# Mutating an antibody against a Streptomyces sensor domain

The target was the Adenylyl/Guanylyl and SMODS C-terminal sensor domain-containing protein from an unclassified Streptomyces, possibly just one domain of it.

Target sequence: MRINAQVLPKSGFRHGPLRRLRRVSVLQSLRFTITTDVPEPYDLYWKIRNRGPEAAALDQLRGEIIFDEDRSRIRKESTSWKGQHYVEVYIVKNGRVLATDHHDVVIS

Starting antibody Fv, numbered sequentially along each chain: VH: QVQLVQSGAEVKKPGSSVKVSCKASGGTLSYYLVSWVRQAPGQGLEWMGGISPRYGTTNYAQKFQGRVTITADESTSTAYMELSSLRSEDTAVYYCARTFAYSGGSPGYWDFSFNIWGQGTTVTVSS VL: QSALTQPASVSASPGQSITISCTGTSSEIGDYNSVSWYQQHPGKAPKLLIFDDDERSSGVSHRFSGSKSGNTASLTISGLQAEDEADYYCASSVDGKTLVFGTGTKVTVL

A model of the two together, with the target as the first chain:
């Protein structure tokens, strides 16, 4: 189970896999996808967790778990606050978590 | 399965206003960009504007600036589009559409990948 | 604000491949403008086929592919089937804040 994070093109900024870029600026866009050996059907849940004083001051630390309602296996996000954030994903089948992954999102 | 369910057809007189609703059934709007797209009879698709419900930010196509108001109510998972000063050329089917999940608050870059669409609402403007 | 330019119609026989072009200005379609493609059958809402220039939406056949070069985006439908008869629209994000649709292309399967 692996999260893939892609930084989308924006004039004046680098783009490509976030693992290669290591960090992303504010006011950019990210696309998250997954790679898994778990066969369909399964339920997918995303967790977005913001960290750091800017997100805390704005009450944007998050951490809610969000169901992949349209079964797209795709989540898109914009970068809003500097900090060392993360994304997690959970594959659920028959009420059991079968796979998870964690991906750091460093916004500077 | 998530569905966007729109309010029923409307017949309006020139000079009046229309407000169309779009409710997310089996899902939410809070973490999504929601847009309104219209299609006049025999014509193509035309983007009118959109809203980020979590942050309350809106963007409108220049053609509709000043006549369209897009709002959202997170507690009812419902978005609204109000078009004022109606003319006969506003006769169209009005669609709401929702992107992939999107939680960014910045107005810098919106995503316009509309993977969920409402069924459409026919608005007829005639005297 | 102008629509992106698409051919009004394209026709081909079952099993053939077609390509639909979508052309704009450098500010409408370039390296930093995300292009999407929609299919619309008569009386139905549009359906997302391609987003981010070349990414297929979930459940979309690999017969559909998108590309972008210069100021032109393209949708290719290979192995044309009767159910592919529909209207097709490109759309491009402009300045990350607004969207412009193409003029639309009617695909006829002969």
């Amino acid at each position: 189970m692996r999260i893939n994070a892609q930084v989308l093109p924006k004039s004046g900024f680098r783009h490509g896999p976030l693992r290669r870029l290591r960090r992303v600026s504010v006011l950019q866009s990210l696309r998250f996808t997954i790679t898994t050996d778990v066969p369909e059907p399964y339920d997918l849940y995303w967790k977005i967790r913001n960290r750091g004083p800017e997100a805390a001051a704005l009450d944007q630390l998050r951490g809610e778990i969000i169901f992949d309602e349209d079964r797209s296996r795709i989540r898109k996000e914009s970068t809003s606050w500097k900090g060392q954030h993360y994304v997690e994903v959970y594959i659920v089948k028959n009420g059991r978590v079968l796979a998870t992954d964690h991906h750091d999102v460093v916004i500077s | 399965q998530v569905q966007l369910v729109q309010s029923g057809a409307e017949v309006k007189k020139p000079g009046s206003s229309v407000k169309v609703s779009c409710k997310a059934s089996g899902g939410t709007l809070s973490y999504y960009l929601v847009s309104w797209v219209r299609q006049a009879p025999g014509q193509g698709l035309e983007w009118m504007g959109g809203i980020s419900p979590r942050y309350g930010t809106t963007n409108y196509a220049q053609k509709f600036q000043g006549r369209v108001t897009i709002t959202a109510d997170e507690s009812t998972s419902t978005a609204y589009m109000e078009l004022s000063s109606l003319r006969s050329e506003d006769t169209a089917v009005y669609y709401c559409a929702r992107t992939f999940a999107y939680s960014g608050g910045s107005p810098g870059y919106w995503d316009f990948s509309f993977n969920i669409w409402g069924q459409g609402t026919t608005v007829t403007v005639s005297s | 604000q102008s629509a992106l330019t698409q051919p009004a119609s394209v026709s081909a026989s079952p099993g053939q491949s077609i390509t639909i072009s979508c052309t704009g200005t450098s500010s409408e379609i370039g390296d930093y403008n995300s292009v999407s493609w929609y299919q619309q059958h008569p009386g139905k809402a549009p359906k997302l086929l391609i987003f981010d220039d070349d990414e297929r939406s979930s459940g979309v056949s690999h017969r559909f592919s998108g590309s972008k070069s210069g100021n032109t985006a393209s949708l290719t439908i290979s192995g044309l089937q009767a159910e592919d008869e529909a209207d097709y629209y490109c759309a491009s994000s402009v300045d990350g804040k607004t969207l412009v649709f193409g003029t639309g292309t009617k695909v006829t399967v002969l």

All structures and binding effects described here were computed rather than measured.

## Mutant 1

Three mutations came together: heavy serine 106 to aspartate, heavy aspartate 111 to serine and light tyrosine 32 to arginine. Heavy Ser106 had grazed target Leu27, Ser78 and Ser80, heavy Asp111 had formed a salt bridge with target Lys76, and light Tyr32 had rested on target Pro9, Lys10 and Ser11.

The combination was predicted to impair binding severely, and the starting design remained the running best. No reliable pose emerged. Losing the salt bridge or placing arginine beside a lysine could have hurt, but the effects could not be separated.

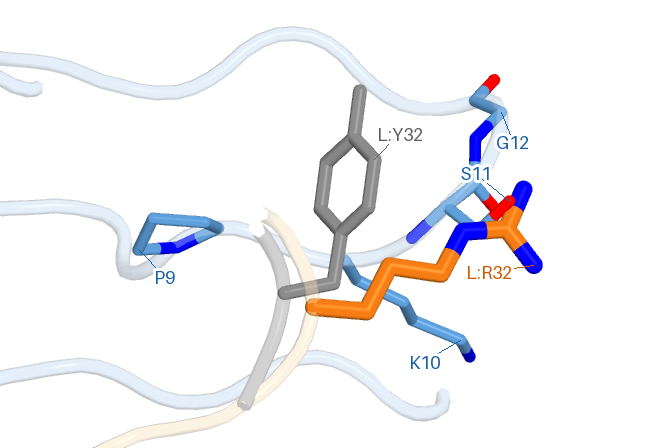
Light tyrosine 32 to arginine, overlaid on the earlier pose near target Pro9, Lys10 and Ser11, with the old side chain gray, the new one orange and the target blue. Only one of the repeated predictions is pictured each time, with dashes for its possible hydrogen bonds; only those that persist from model to model count as bonds in the text.

## Mutant 2

Heavy serine 103 to methionine altered a CDR-H3 residue that had hydrogen-bonded to target Arg62 and Glu77.

Predicted binding was essentially unchanged, so the mutation was not kept. Methionine lay against target Arg62, and heavy Ser106 gained a backbone hydrogen bond to target Ser80. These contacts may have offset the lost hydroxyl.

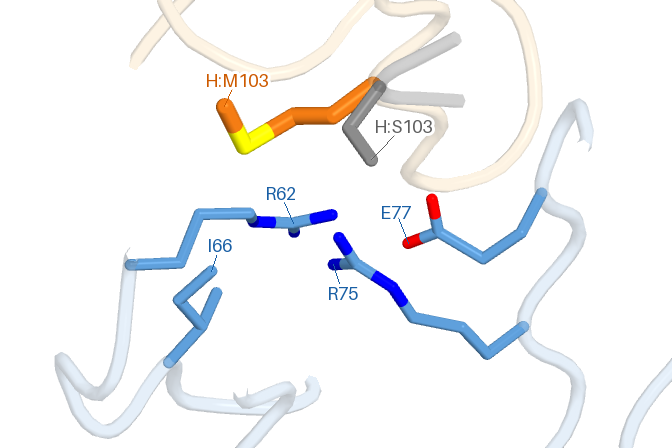
Heavy serine 103 to methionine, with target Arg62, Ile66, Arg75 and Glu77.

## Mutant 3

Light aspartate 52, in CDR-L2, had made salt bridges with target Arg31 and Lys76. It was changed to tryptophan.

This mutant came out far behind in the prediction and was dropped. Its placement on the target was uncertain. A small acid suited those positive strand residues, and a bulky neutral ring probably both removed the attraction and crowded the site.

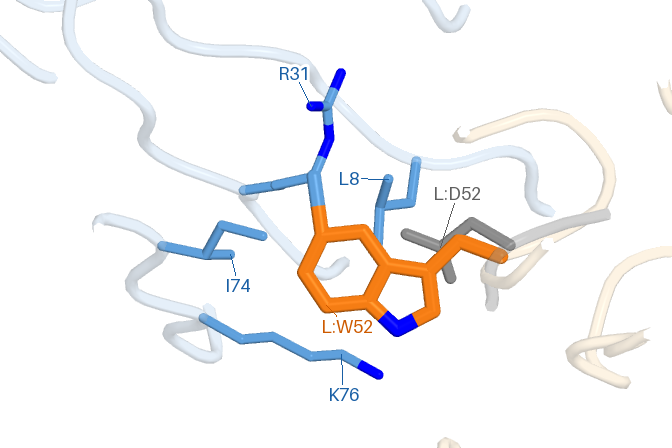
Light aspartate 52 to tryptophan, with target Leu8, Arg31, Ile74 and Lys76.

## Mutant 4

Heavy asparagine 115 to histidine replaced a CDR-H3 side chain that had hydrogen-bonded to target Asp70.

The swap was predicted to be tolerated, with no real gain, and the running best stood. Histidine leaned on the same aspartate without the hydrogen bond, suggesting that the bond was dispensable.

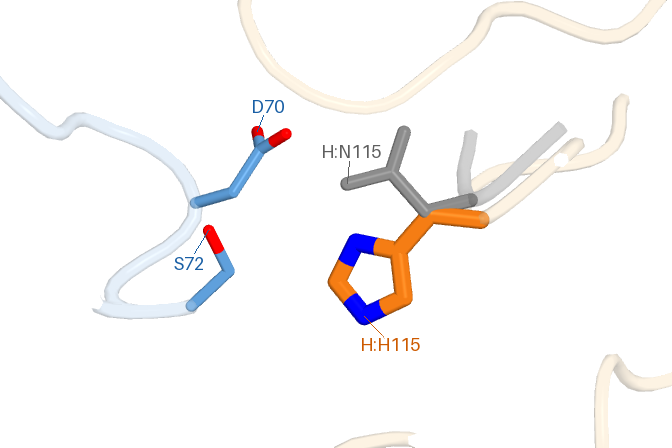
Heavy asparagine 115 to histidine, beside target Asp70 and Ser72.

## Mutant 5

In CDR-L2, light glutamate 55 had lain against target Arg31 and formed a salt bridge with it. The mutation was to glutamine.

It was predicted to strengthen binding, and this mutant became the running best. Glutamine, similar in shape but neutral, still touched target Arg31. Heavy Tyr32 gained packing against target Glu69, while heavy Tyr102 lost touch with target Glu77 and light Tyr32 with target Pro9. The contacts did not explain the gain, though light Asp52 may already have satisfied the arginine's charge.

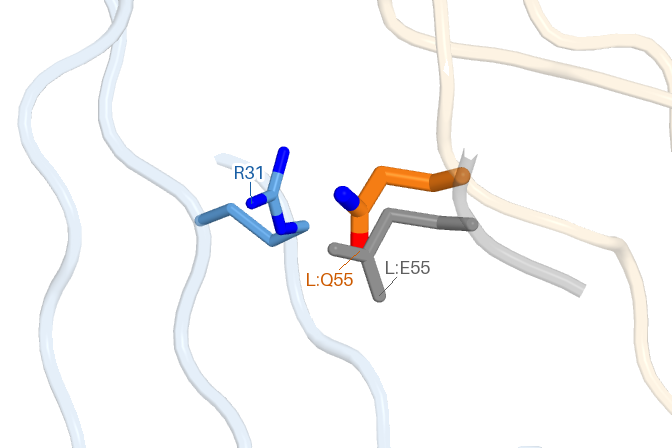
Light glutamate 55 to glutamine, beside target Arg31.

## Mutant 6

Heavy alanine 101 to glutamine lengthened a CDR-H3 residue whose backbone had hydrogen-bonded to that of target Lys76.

The prediction hardly moved, and the mutation was set aside. Glutamine preserved that bond, touched target Ile66 and Arg75, and hydrogen-bonded to the backbone of target Phe67. The cost of ordering a flexible side chain may have cancelled the extra contacts.

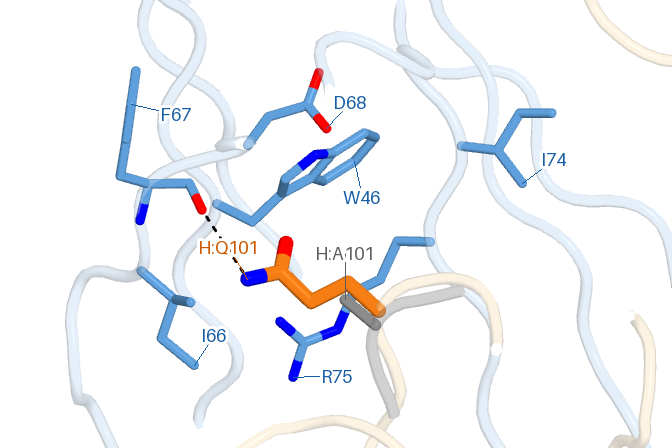
Heavy alanine 101 to glutamine, near target Ile66, Phe67 and Arg75.

## Mutant 7

This mutant combined heavy glycine 104 to histidine, heavy glycine 105 to leucine and light phenylalanine 51 to valine. The CDR-H3 glycines had only brushed the target, the first at Glu77 and the second at Ser80 and Trp81. Light Phe51, a framework residue, had sat against target Ile74.

The set was predicted to be highly damaging and was discarded. It gave no dependable pose. The loop may have needed glycine's flexibility, or valine may have been too short to cover target Ile74.

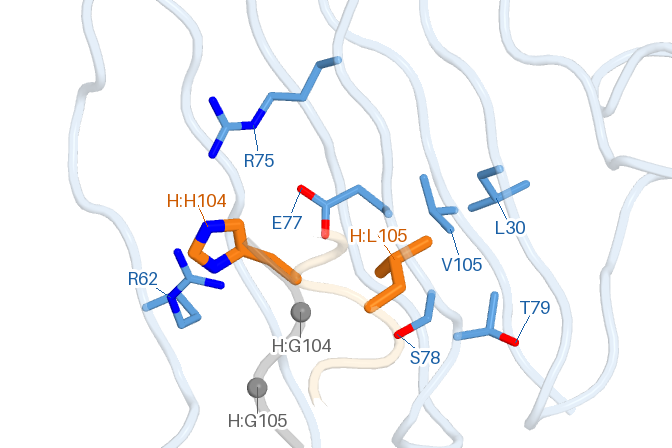
Heavy glycine 104 to histidine and glycine 105 to leucine, overlaid on the earlier pose near target Arg62, Glu77 and Ser78.

## Mutant 8

Heavy arginine 98, at the base of CDR-H3, had formed a salt bridge with target Glu69. It was mutated to valine.

That alone was predicted to weaken binding sharply, leaving the running best in place. No convincing complex was found. Valine had neither the reach nor the charge to pair with the target's acidic loop, so the arginine was probably an anchor, and perhaps also a support for CDR-H3.

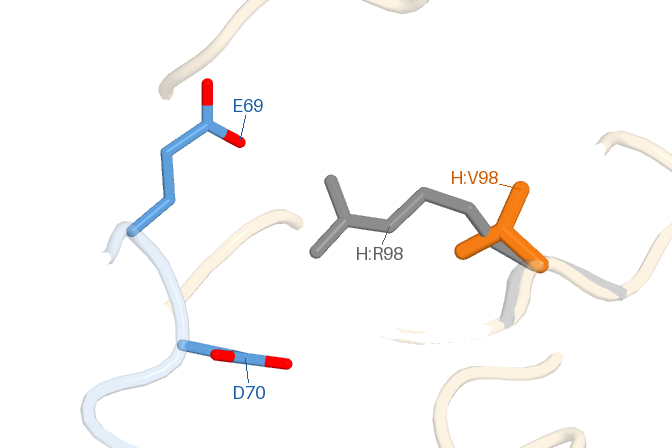
Heavy arginine 98 to valine, overlaid on the earlier pose beside target Glu69 and Asp70.

## Mutant 9

The heavy chain took three mutations: tyrosine 32 to leucine, tyrosine 55 to isoleucine and phenylalanine 100 to leucine. Tyr32 had touched target Glu69, Tyr55 had skimmed target Gln60 and Arg62, and Phe100 had covered target Ser72, Ile74 and Lys76.

The mutant fell far behind in the prediction and was not retained. Its pose was unresolved. Smaller aliphatic side chains may have failed to replace the broad aromatic faces, although no single substitution could be blamed.

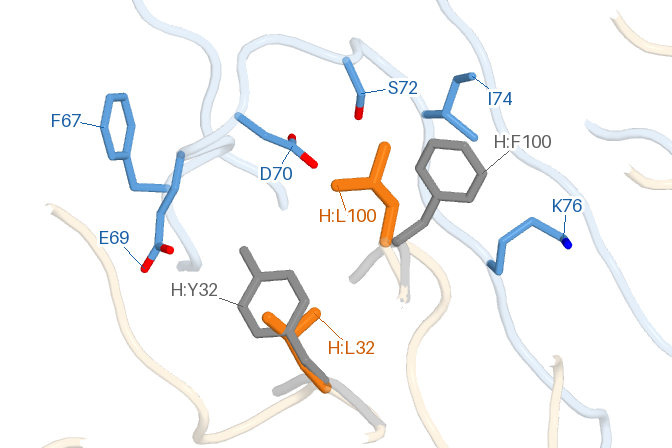
Heavy phenylalanine 100 and tyrosine 32, each to leucine, overlaid on the earlier pose near target Glu69, Ser72, Ile74 and Lys76.

## Mutant 10

Heavy asparagine 115, still hydrogen-bonded to target Asp70, was this time changed to arginine.

The mutation was predicted to improve binding and joined light Gln55 in the running best. Arginine lay against target Ser72, and heavy Tyr102 regained contact with target Glu77. No new salt bridge appeared, but a long cation plausibly suited the loop carrying target Glu69 and Asp70 better than asparagine or the mostly neutral histidine.

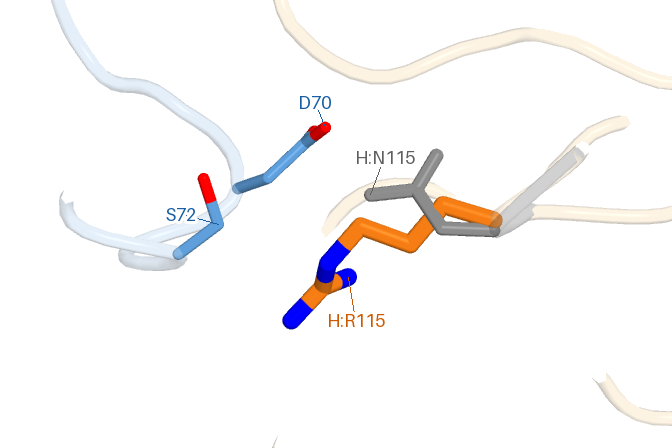
Heavy asparagine 115 to arginine, beside target Asp70 and Ser72.

## Mutant 11

Heavy arginine 54 to aspartate came with heavy proline 107 to isoleucine and light aspartate 52 to asparagine. Heavy Arg54 had paired with target Glu64, and heavy Pro107 had lightly touched target Leu27, Ser80 and Trp81. Light Asp52 had contacted target Leu8 and formed salt bridges with target Arg31 and Lys76.

Together they were predicted to impair binding greatly, and none was kept. The complex could not be modelled with confidence. Putting an acid opposite target Glu64 was one possible cause. Neutralizing light Asp52 was another, consistent with mutant 3.

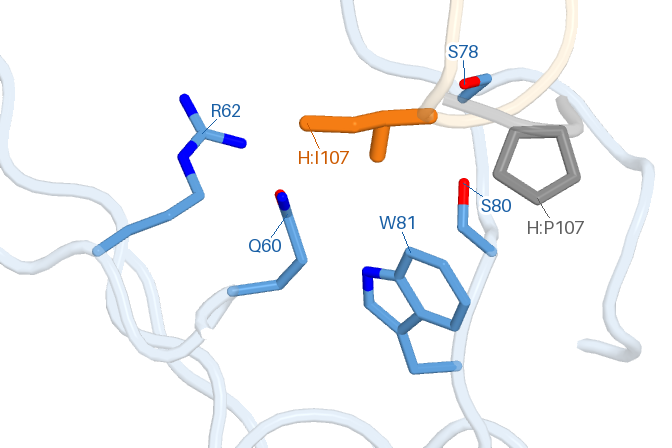
Heavy proline 107 to isoleucine, overlaid on the earlier pose near target Ser78, Ser80 and Trp81.

## Mutant 12

The mutations were heavy tyrosine 55 to lysine, heavy alanine 101 to glutamine and light tyrosine 32 to glutamate. Heavy Tyr55 had grazed target Gln60 and Arg62. Heavy Ala101 had touched target Arg75 and shared a backbone hydrogen bond with target Lys76, while light Tyr32 had rested on target Lys10 and Ser11.

This mutant came out ahead in the prediction, and all three mutations entered the running best. Light Glu32 kept the tyrosine's partners and hydrogen-bonded to the backbone of target Ser11. Neither heavy Lys55 nor heavy Gln101 held a lasting contact. Heavy Phe100 moved from target Ser72, Ile74 and Lys76 onto Ile66 and Arg75, and heavy Tyr102 reached target Arg62. Either this repacking or the acid near target Lys10 could have helped, so no one mutation earned the credit.

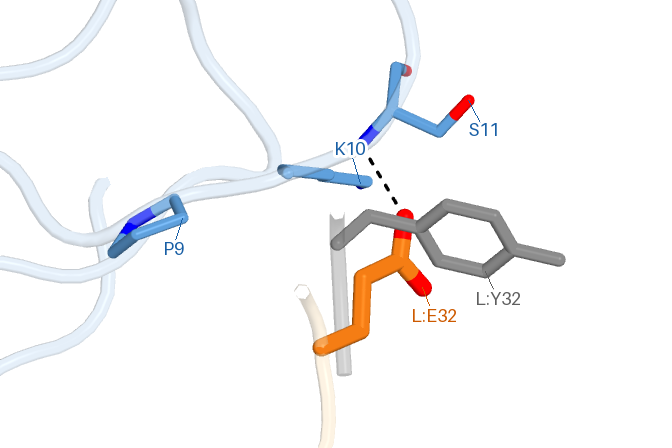
Light tyrosine 32 to glutamate, beside target Pro9, Lys10 and Ser11.

## Mutant 13

Three heavy-chain mutations followed: glycine 27 to lysine, serine 103 to methionine and glycine 104 to alanine. Gly27 had brushed target Glu69, Ser103 had hydrogen-bonded to target Glu77, and Gly104 had made no consistent contact.

The trio was predicted to weaken binding and was not carried forward. The pose shifted, with heavy Met103 settling among target Phe32, Trp46, Ile48, Arg75 and Val87. Backbone hydrogen bonds linked heavy Lys27, Met103 and Ala104 to target Glu69, Lys76 and Glu77, respectively. However, heavy Phe100 left target Ile66 and Arg75, and heavy Tyr102 left target Arg62. Those losses may have outweighed the new hydrophobic contacts.

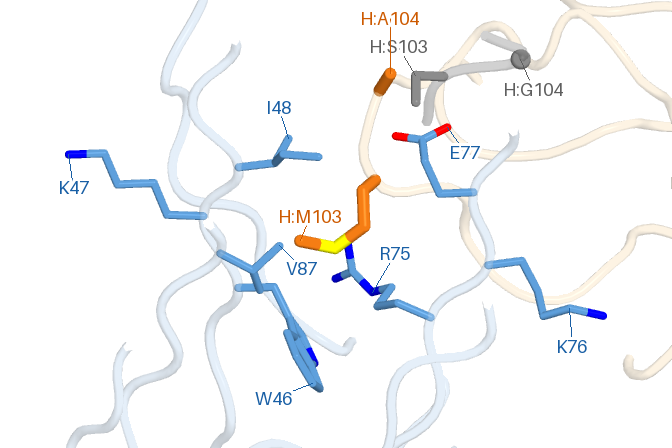
Heavy serine 103 to methionine and glycine 104 to alanine, with the old binder overlaid on the new pose, near target Trp46, Ile48, Arg75, Glu77 and Val87.

## Mutant 14

Heavy serine 103 to methionine was tried alone on the running best, where the serine hydrogen-bonded to target Glu77.

Here it was predicted to be damaging, and serine stayed. The pose shifted again: methionine took up target Ile66 and Arg75, heavy Phe100 retreated to target Ser72 and Ile74, and heavy Tyr102 lost target Arg62. Methionine apparently competed for the surface that the phenylalanine had occupied since mutant 12, which would explain why the same mutation had been tolerated in mutant 2.

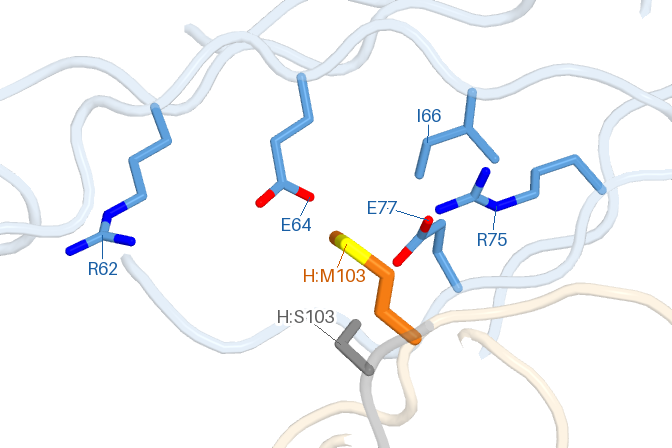
Heavy serine 103 to methionine, with target Arg62, Glu64, Ile66, Arg75 and Glu77.

## The final design

Mutant 12 was the best overall, with a confidently modelled interface and predicted binding far better than at the start. It carried heavy Lys55, Gln101 and Arg115 along with light Glu32 and Gln55.

Final sequence: VH: QVQLVQSGAEVKKPGSSVKVSCKASGGTLSYYLVSWVRQAPGQGLEWMGGISPRKGTTNYAQKFQGRVTITADESTSTAYMELSSLRSEDTAVYYCARTFQYSGGSPGYWDFSFRIWGQGTTVTVSS VL: QSALTQPASVSASPGQSITISCTGTSSEIGDENSVSWYQQHPGKAPKLLIFDDDQRSSGVSHRFSGSKSGNTASLTISGLQAEDEADYYCASSVDGKTLVFGTGTKVTVL

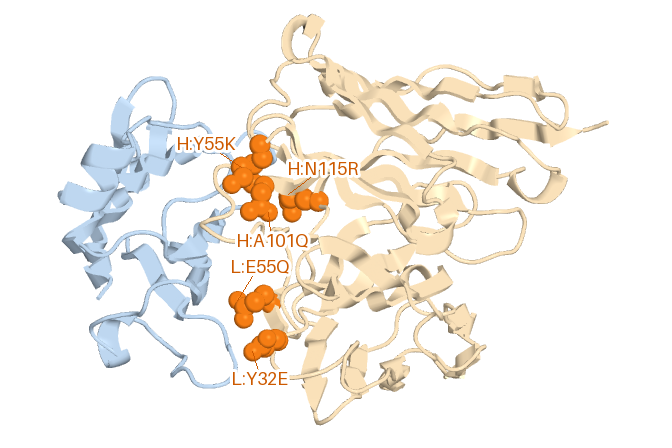
The final complex, with the target pale blue, the binder pale orange and the mutated side chains as orange spheres.

## What this target wanted

The predictions favored positive charge at the target's acidic loop. In the final model, heavy Arg98 formed salt bridges with target Glu69 and Asp70, while heavy Arg115 hydrogen-bonded to the backbone of target Asp70 and Arg71. Target Arg31 and Lys76 called for acids, with light Asp52 pairing with both and heavy Asp111 with the lysine. At light position 55, however, neutral glutamine was preferred.

The favored design also laid aromatic rings on the target: heavy Phe100 on Ile66 and Arg75, heavy Tyr102 on Arg62 and Ile66, and light Phe51 on Ile74. Small, polar heavy Ser103 served target Glu77, and light Glu32 met target Lys10 and Ser11. Support for these rings and for light Glu32 came from contacts and combined mutations only.

The predictions argued against valine at heavy 98, tryptophan at light 52, and methionine at heavy 103 once the neighboring rings had repacked. More tentatively, they discouraged shrinking the aromatics or enlarging the CDR-H3 glycines. Extra contacts alone did not reliably improve predicted binding.